# Mutating a nanobody against UPF0102 protein A3D03_05255

The target was UPF0102 protein A3D03_05255 from the Microgenomates group.

Target sequence: MKSKNNLLLGRLGEKEAEKYLSSKNYKIIARNFRTRNGEIDIVAQESNILVFVEVKTRRNNKFGLPEEAITPWKIRALIRAAQYFLLTKNKLSSSYRIDVVSIKLDENDKPEQIKLYKNITL

Starting nanobody, numbered sequentially along the chain: EVQLVESGGGLVQPGGSLTLSCAASGSLANAFYLAWYRQAPGKKRELVAGIFRSGLANYADSVKGRFTISRDNAKNSVYLQMNSLRAEDTAVYYCAVDPLTISDYWHWGQGTLVTVSS

Co-folded model of the target and the binder:
């Protein structure tokens, strides 16, 4: 039951993150890009910069903020996955960055709070 | 080469507060991730809190709400404010830096002891 609810929660959060990023003039390029070393939740572009986005979502339970679950190891894995994406697209010289979208949902699965952390590796 | 020097450890009563400081020398003022780890006797070293260059911070579940990490780029320093200390917070606290260079070489301080005891 909890693991089924977590899958639904993650899908809802990614959907809300896409809407939010689009409203900030990001162009969504890919979703759930999988590699041996991990998955990229959203690949987007802002102006001429490729943006690899990690989405963290929680309901308004008593646990901490969604973004507090992000570790340096997860970000390093995301960097490796991003570099693989760039390799497969023959874009290794392209500018890129890592962004994090933190989404807290209310009891009706509506966004209560959305935070965007741009360029967390620089 | 980077050197890390922790300070601010000591003996404190349960419920008390301490501020740990870590001064970095060299070129790590804009490091990717600055962190505090701790190691209690007989335990593995564990992450306590970390802060990315962007200001995004993360915390171990056991310290959330009690500890706050911050960084001061002008002083090339990272801080850990520890409130509501408990006996289980007793450990040697280490400052650590992940520079996110191609060499992936982590830098660690010597540690500062925090003892929480009545």
């Amino acid at each position: 039951m909890k693991s089924k609810n977590n899958l639904l929660l993650g899908r809802l959060g990614e959907k809300e993150a896409e809407k939010y990023l689009s409203s900030k003039n990001y162009k969504i390029i890919a979703r759930n890009f999988r590699t041996r070393n991990g998955e990229i939740d959203i690949v987007a572009q802002e102006s001429n910069i490729l943006v690899f986005v990690e989405v963290k979502t929680r309901r308004n339970n008593k646990f901490g903020l969604p973004e507090e679950a992000i570790t340096p190891w997860k970000i390093r894995a995301l960097i490796r996955a991003a570099q693989y994406f760039l390799l497969t697209k023959n874009k290794l010289s392209s500018s890129y960055r890592i962004d994090v979208v933190s989404i807290k949902l209310d009891e009706n699965d509506k966004p209560e709070q959305i935070k965007l952390y741009k360029n967390i590796t620089l | 080469e980077v050197q890390l020097v922790e300070s601010g450890g000591g003996l404190v009563q349960p419920g008390g507060s301490l501020t740990l400081s870590c001064a970095a020398s060299g070129s790590l003022a804009n490091a990717f991730y600055l962190a505090w780890y701790r190691q209690a006797p007989g335990k593995k070293r564990e992450l306590v809190a970390g802060i990315f260059r962007s200001g995004l911070a993360n915390y171990a579940d056991s310290v959330k709400g009690r500890f706050t990490i911050s960084r001061d780029n002008a002083k090339n320093s990272v801080y850990l404010q520890m409130n509501s200390l408990r006996a289980e917070d007793t450990a040697v606290y280490y400052c650590a830096v992940d520079p996110l260079t191609i060499s992936d070489y982590w830098h660690w301080g010597q540690g500062t002891l925090v003892t929480v005891s009545s």

All structures and binding outcomes here are predictions, with no measurements behind them.

## Step 1: Leu56→Arg/Tyr59→Ile

These CDR2 mutations reduced predicted target engagement relative to the starting design, the first template. Leu56 had rested against target Glu67 and Tyr117, while Tyr59 only grazed target Glu68. The variant could not be placed reliably, leaving the cause unclear.

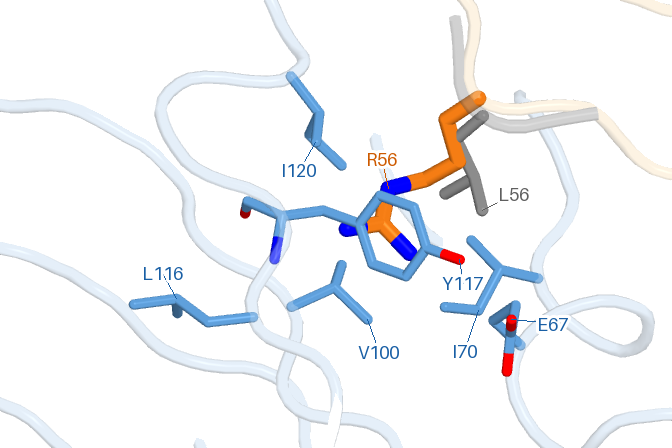
Leu56→Arg is overlaid on the earlier pose near target Glu67 and Tyr117, with the old side chain gray, the new one orange and target residues blue. Dashes in these pictures mark polar contacts in a single prediction; the text counts only contacts that most of the models share.

## Step 2: Tyr33→Trp/Leu56→Phe

In this variant, modelled recognition was poorer than in the template. Both side chains grew, including CDR1's Tyr33, which had touched target Pro72. Crowding was possible, but there was no dependable pose to check.

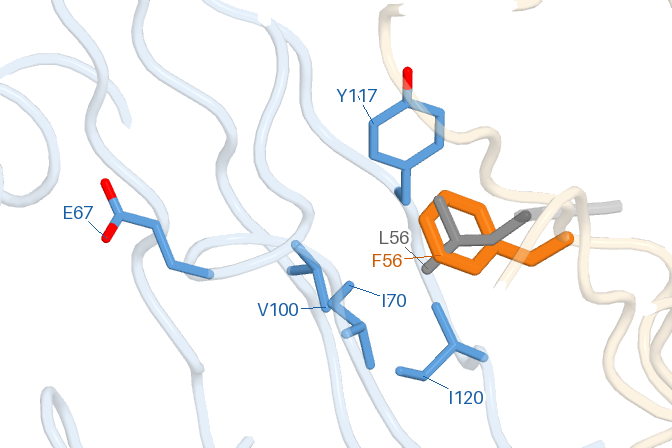
Leu56→Phe is shown near target Ile70, Val100 and Tyr117.

## Step 3: Phe32→Ser/Phe52→Ser

In silico, the two serines lowered affinity. Phe32 in CDR1 and Phe52 in CDR2 had together covered target Ile70, Pro72, Ile75 and Thr121. No trustworthy pose emerged, but losing both rings probably left this largely nonpolar patch uncovered.

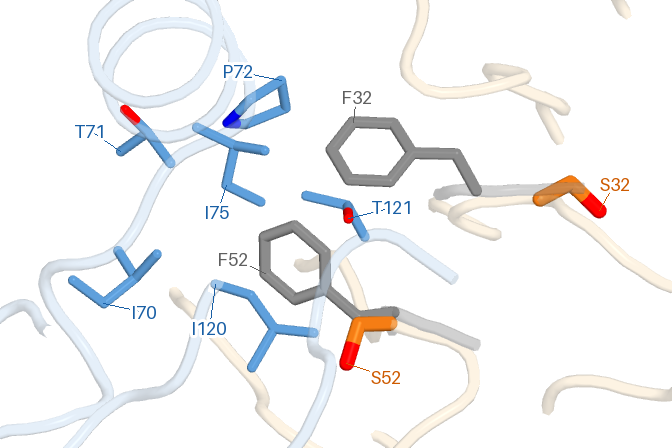
Phe32→Ser/Phe52→Ser appears with target Ile70, Pro72 and Ile75.

## Step 4: Ser54→Val/Asp98→Glu

Per the model, this pair greatly boosted affinity, and the variant became the template. In CDR2, Ser54 had only brushed the target, whereas nonpolar Val54 settled against its Tyr117 and Ile120. In CDR3, the longer Glu98 kept the salt bridge to target Arg76 and also reached target Pro72. Either mutation, or both, could explain the gain.

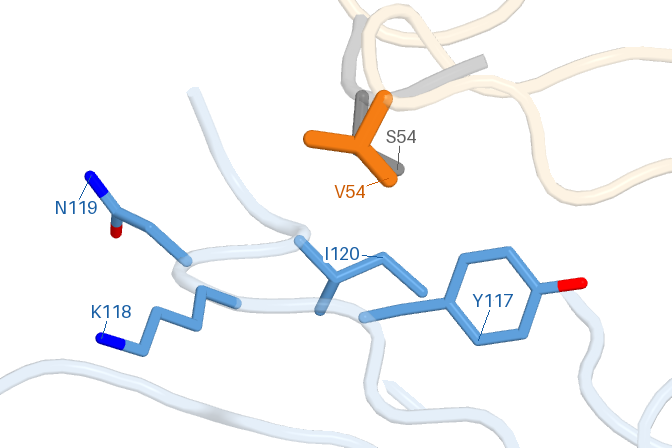
Ser54→Val is shown beside target Tyr117 and Ile120.

## Step 5: Tyr33→Trp/Asp104→Pro

The predicted binding verdict here was unfavorable. Trp33 still touched target Pro72, and CDR3's Pro104 met target Arg76, where Asp104 no longer held its initial salt bridge. The cost may have arisen elsewhere: Leu56 left target Glu67, and Asn58 lost a hydrogen bond to target Glu68's backbone.

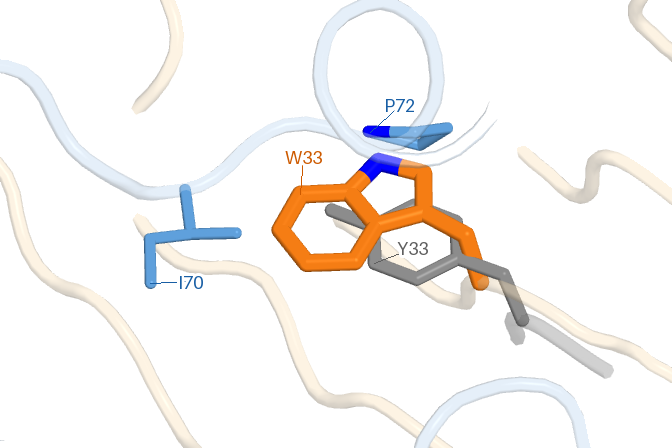
Tyr33→Trp appears with target Ile70 and Pro72.

## Step 6: Phe32→Gln/Phe52→Ile

The effect on computed engagement was a large reduction. Gln32 hydrogen-bonded to the backbone of target Leu122, but Ile52 retained only target Ile120, giving up the stretch from Ile70 to Ile75. The pose shifted and Asn58 lost its hydrogen bonds to the target backbone, suggesting that the rings had helped seat the nanobody.

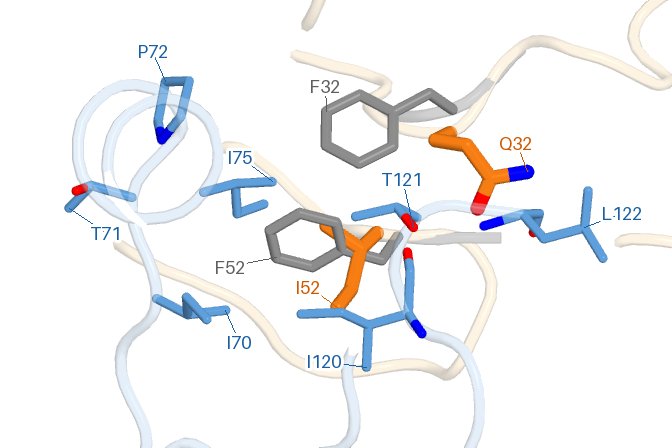
Phe32→Gln/Phe52→Ile is drawn with target Ile75, Ile120 and Leu122.

## Step 7: Phe52→Trp/Ile102→Gln

With these mutations, predicted recognition fell below the template's. Trp52 hydrogen-bonded to target Ile70's backbone but lost target Ile120, while Phe32 left target Pro72 and Ile75, perhaps displaced by the larger ring. In CDR3, Gln102 dropped isoleucine's contact with target Arg76.

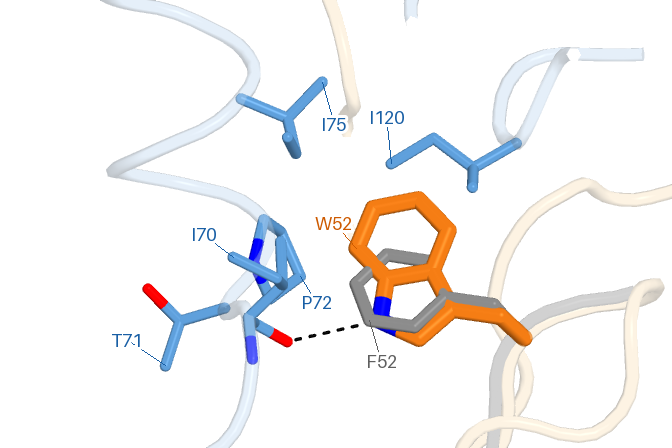
Phe52→Trp is shown among target Ile70, Pro72 and Ile75.

## Step 8: Phe32→Ala/Thr101→Arg

In silico, this pair raised affinity, and both mutations joined the template. The small Ala32 gave up target Pro72 and Ile75 and sat against target Thr121 and Leu122, while the nanobody's Leu100 picked up Pro72. In CDR3, the long Arg101 hydrogen-bonded to target Thr121, where threonine had made no lasting contact. Neither mutation was tested alone.

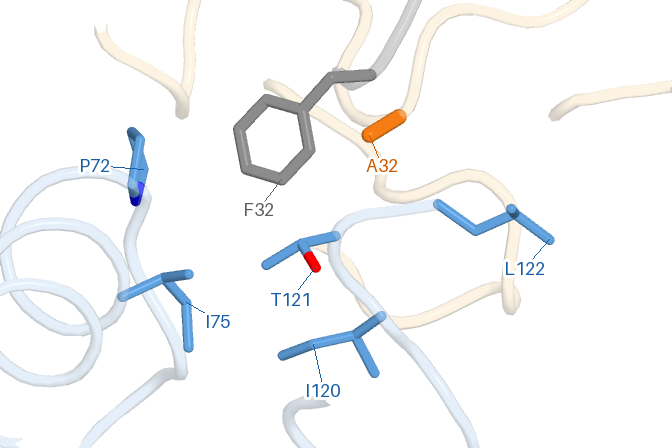
Phe32→Ala appears with target Pro72, Thr121 and Leu122.

## Step 9: Glu98→Trp/Arg101→Ser

According to the model, these mutations probably lowered affinity. Trp98 lay against target Pro72, Trp73 and Arg76 but could not form the salt bridge. The hydrogen bonds from nanobody positions 99 and 101 also disappeared. Extra packing apparently did not make up for these polar links.

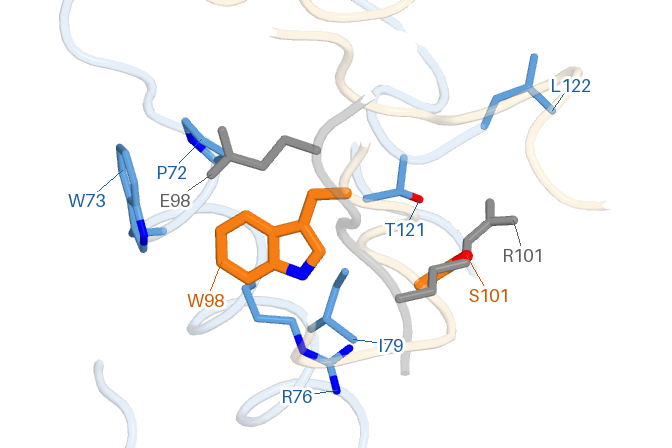
Glu98→Trp/Arg101→Ser is drawn with target Trp73, Arg76 and Thr121.

## Step 10: Ile102→Pro/Asp104→Pro

For the two prolines, the computed binding verdict was neutral, and the template stayed unchanged. Neither CDR3 position contacted the target steadily before or after, which may explain the tolerance.

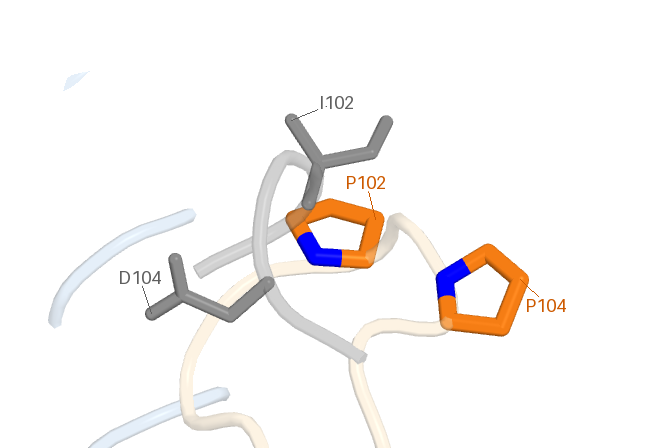
Ile102→Pro/Asp104→Pro is shown with no target residue close enough to draw.

## Step 11: Asn58→Thr/Asp104→Pro

This pair reduced predicted engagement. In CDR2, Thr58 kept asparagine's contact with target Thr71, but Phe52 lost its own. Since Pro104 had been tolerated in step 10, the branched threonine was the likelier cause, though it was not isolated.

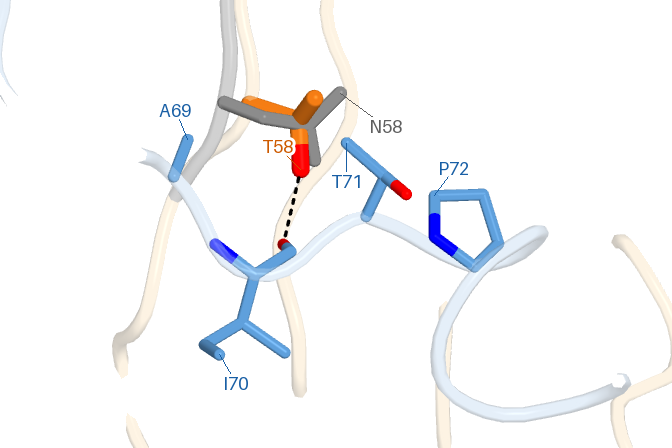
Asn58→Thr appears near target Ala69 and Thr71.

## Step 12: Tyr33→Trp/Pro99→Asp

In this variant, modelled recognition was far poorer. Trp33 stayed on target Pro72, but Asp99 lost the hydrogen bond that Pro99's backbone had made to target Arg76. Proline's rigidity may have positioned CDR3 in a way that a complementary charge could not.

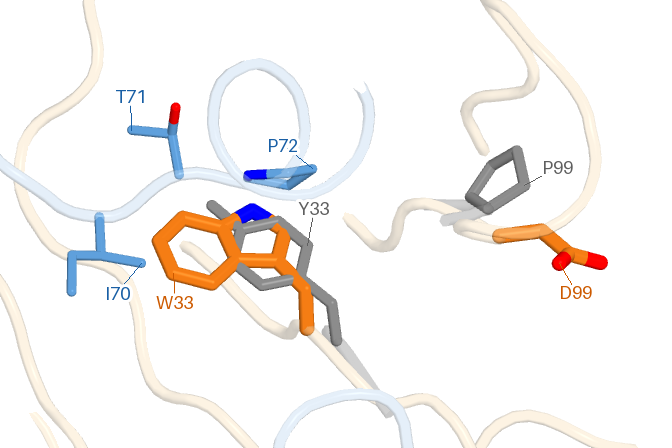
Tyr33→Trp/Pro99→Asp is shown with target Ile70, Thr71 and Pro72.

## Step 13: Tyr33→Trp/Arg101→Gly

Computed affinity dropped sharply with this pair. Trp33 again kept target Pro72, while Gly101 lost the hydrogen bond to target Thr121 and may have loosened the loop. Every Trp33 variant had fared worse, so both mutations may have contributed.

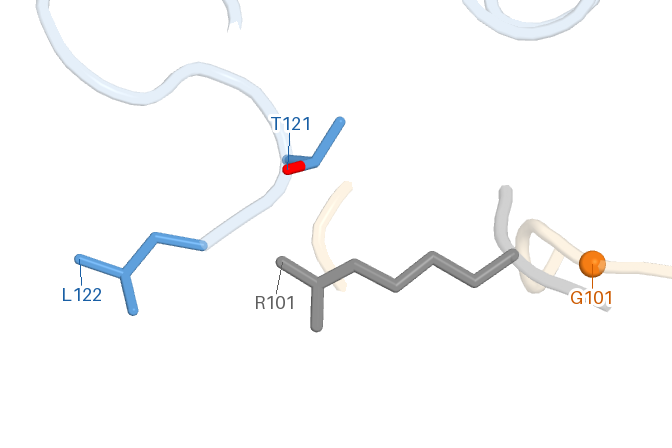
Arg101→Gly is drawn beside target Thr121 and Leu122.

## Step 14: Ser103→Arg/Asp104→Pro

Per the model, these CDR3 mutations greatly lowered affinity. Neither position had held a steady contact in the template; now Pro104 leaned on target Arg76 and Arg103 skimmed it. Repulsion between the arginines was plausible, and Glu98 also lost target Pro72.

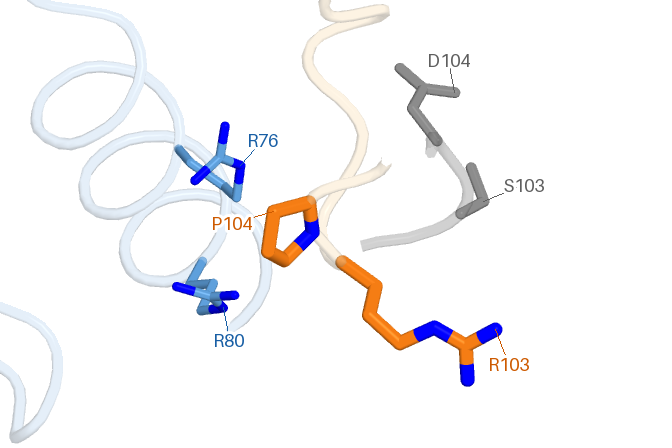
Ser103→Arg/Asp104→Pro appears near target Arg76 and Arg80, with the old binder overlaid on the new pose.

## Step 15: Asn58→Ser/Arg101→Asn

The predicted verdict on binding was unfavorable. Ser58 traded target Thr71 for Glu68. Asn101, although polar, seemed too short to keep the hydrogen bond to target Thr121 and only grazed target Ile79.

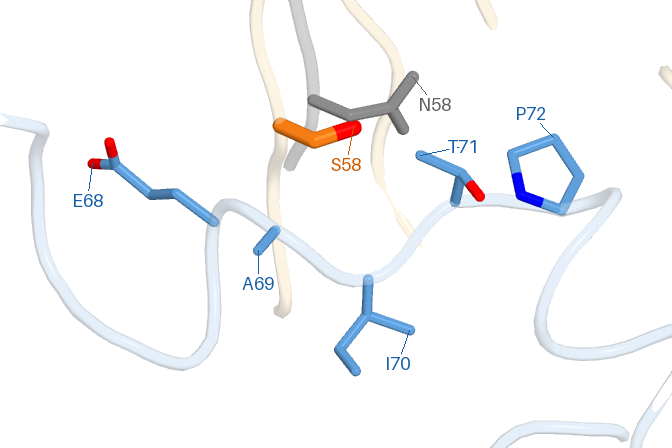
Asn58→Ser is shown with target Glu68 and Thr71.

## Step 16: Phe52→Trp/Arg101→Leu

The effect on modelled engagement was a steep decline. Trp52 again bonded to target Ile70's backbone, but both it and Asn58 lost target Thr71. Leu101 rested on target Ile79, with no polar side chain to replace arginine's hydrogen bond, a likely part of the cost.

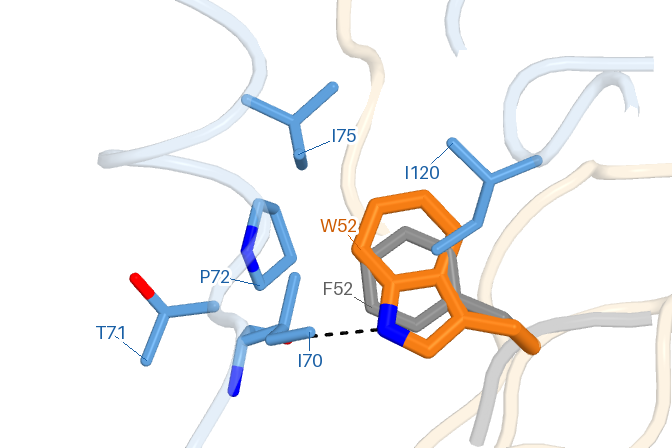
Phe52→Trp is drawn among target Ile70, Thr71 and Ile120.

## Step 17: Asn58→Lys/Glu98→Asp

Here, predicted recognition was much poorer than in the template. Lys58 hardly touched target Thr71, where asparagine had packed. The shorter Asp98 kept the salt bridge but lost target Pro72, and Pro99's bond to target Arg76 disappeared, suggesting that reach mattered alongside charge.

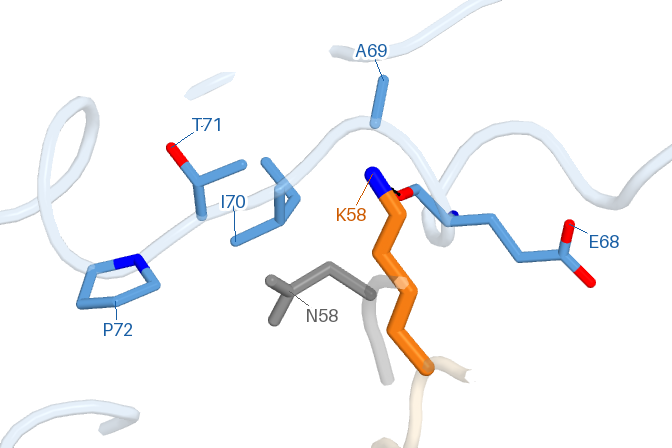
Asn58→Lys appears near target Glu68 and Thr71.

## Step 18: Val54→Ala/Leu56→Thr

In silico, shrinking these CDR2 side chains cut affinity sharply. Ala54 lost target Ile120 and scarcely reached Tyr117, while Thr56 kept target Tyr117 but lost Ile70 and Val100. This hydrophobic surface probably needed the larger nonpolar groups.

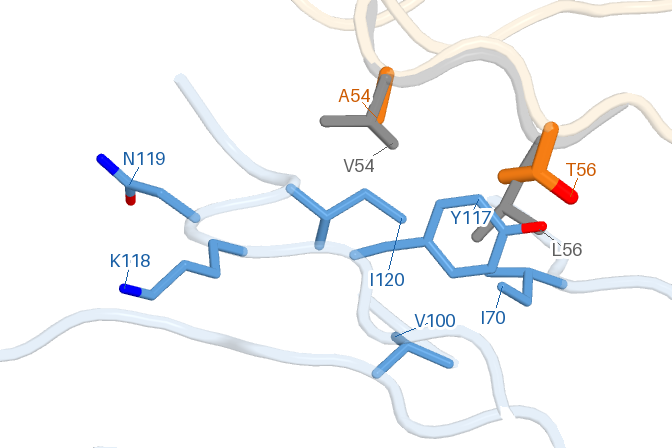
Val54→Ala/Leu56→Thr is shown with target Ile70, Val100, Tyr117 and Ile120.

## What the predictions favor

The best design came from step 8 and carried Phe32→Ala/Ser54→Val/Asp98→Glu/Thr101→Arg. Its predicted binding was far better than the starting design's, with moderate confidence in the modelled interface.

Final sequence: EVQLVESGGGLVQPGGSLTLSCAASGSLANAAYLAWYRQAPGKKRELVAGIFRVGLANYADSVKGRFTISRDNAKNSVYLQMNSLRAEDTAVYYCAVEPLRISDYWHWGQGTLVTVSS

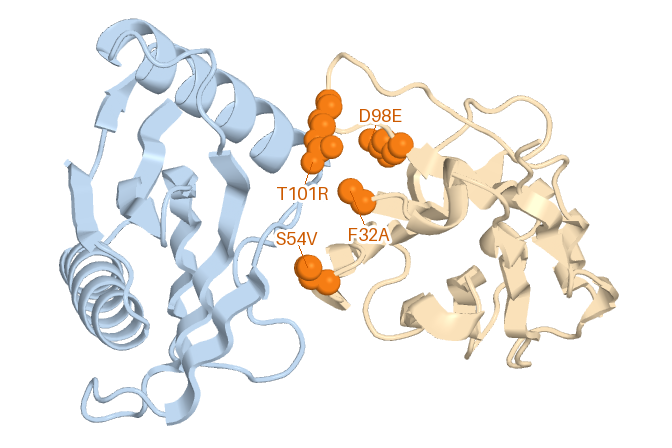
The final complex shows the target in pale blue and the binder in pale orange, with mutated side chains as orange spheres.

The predictions favor a nonpolar CDR2 face: Phe52 on target Ile70, Thr71 and Ile75, with Val54 and Leu56 covering the patch around target Tyr117. Beside them, Asn58 meets target Thr71 and Tyr33 meets target Pro72. Position 32 can be small, at least alongside Arg101.

In CDR3, they favor polar links with enough reach: Glu98 and the Pro99 backbone holding target Arg76, and Arg101 bonding to target Thr121, with Leu100 packed between target Pro72 and Thr121.

They disfavor tryptophan at 33 or 52, smaller side chains at 52, 54 and 56, replacing Asn58, Glu98, Pro99 or Arg101, and arginine at 103 near target Arg76. Because mutations always came in pairs, each single-position preference remains an inference.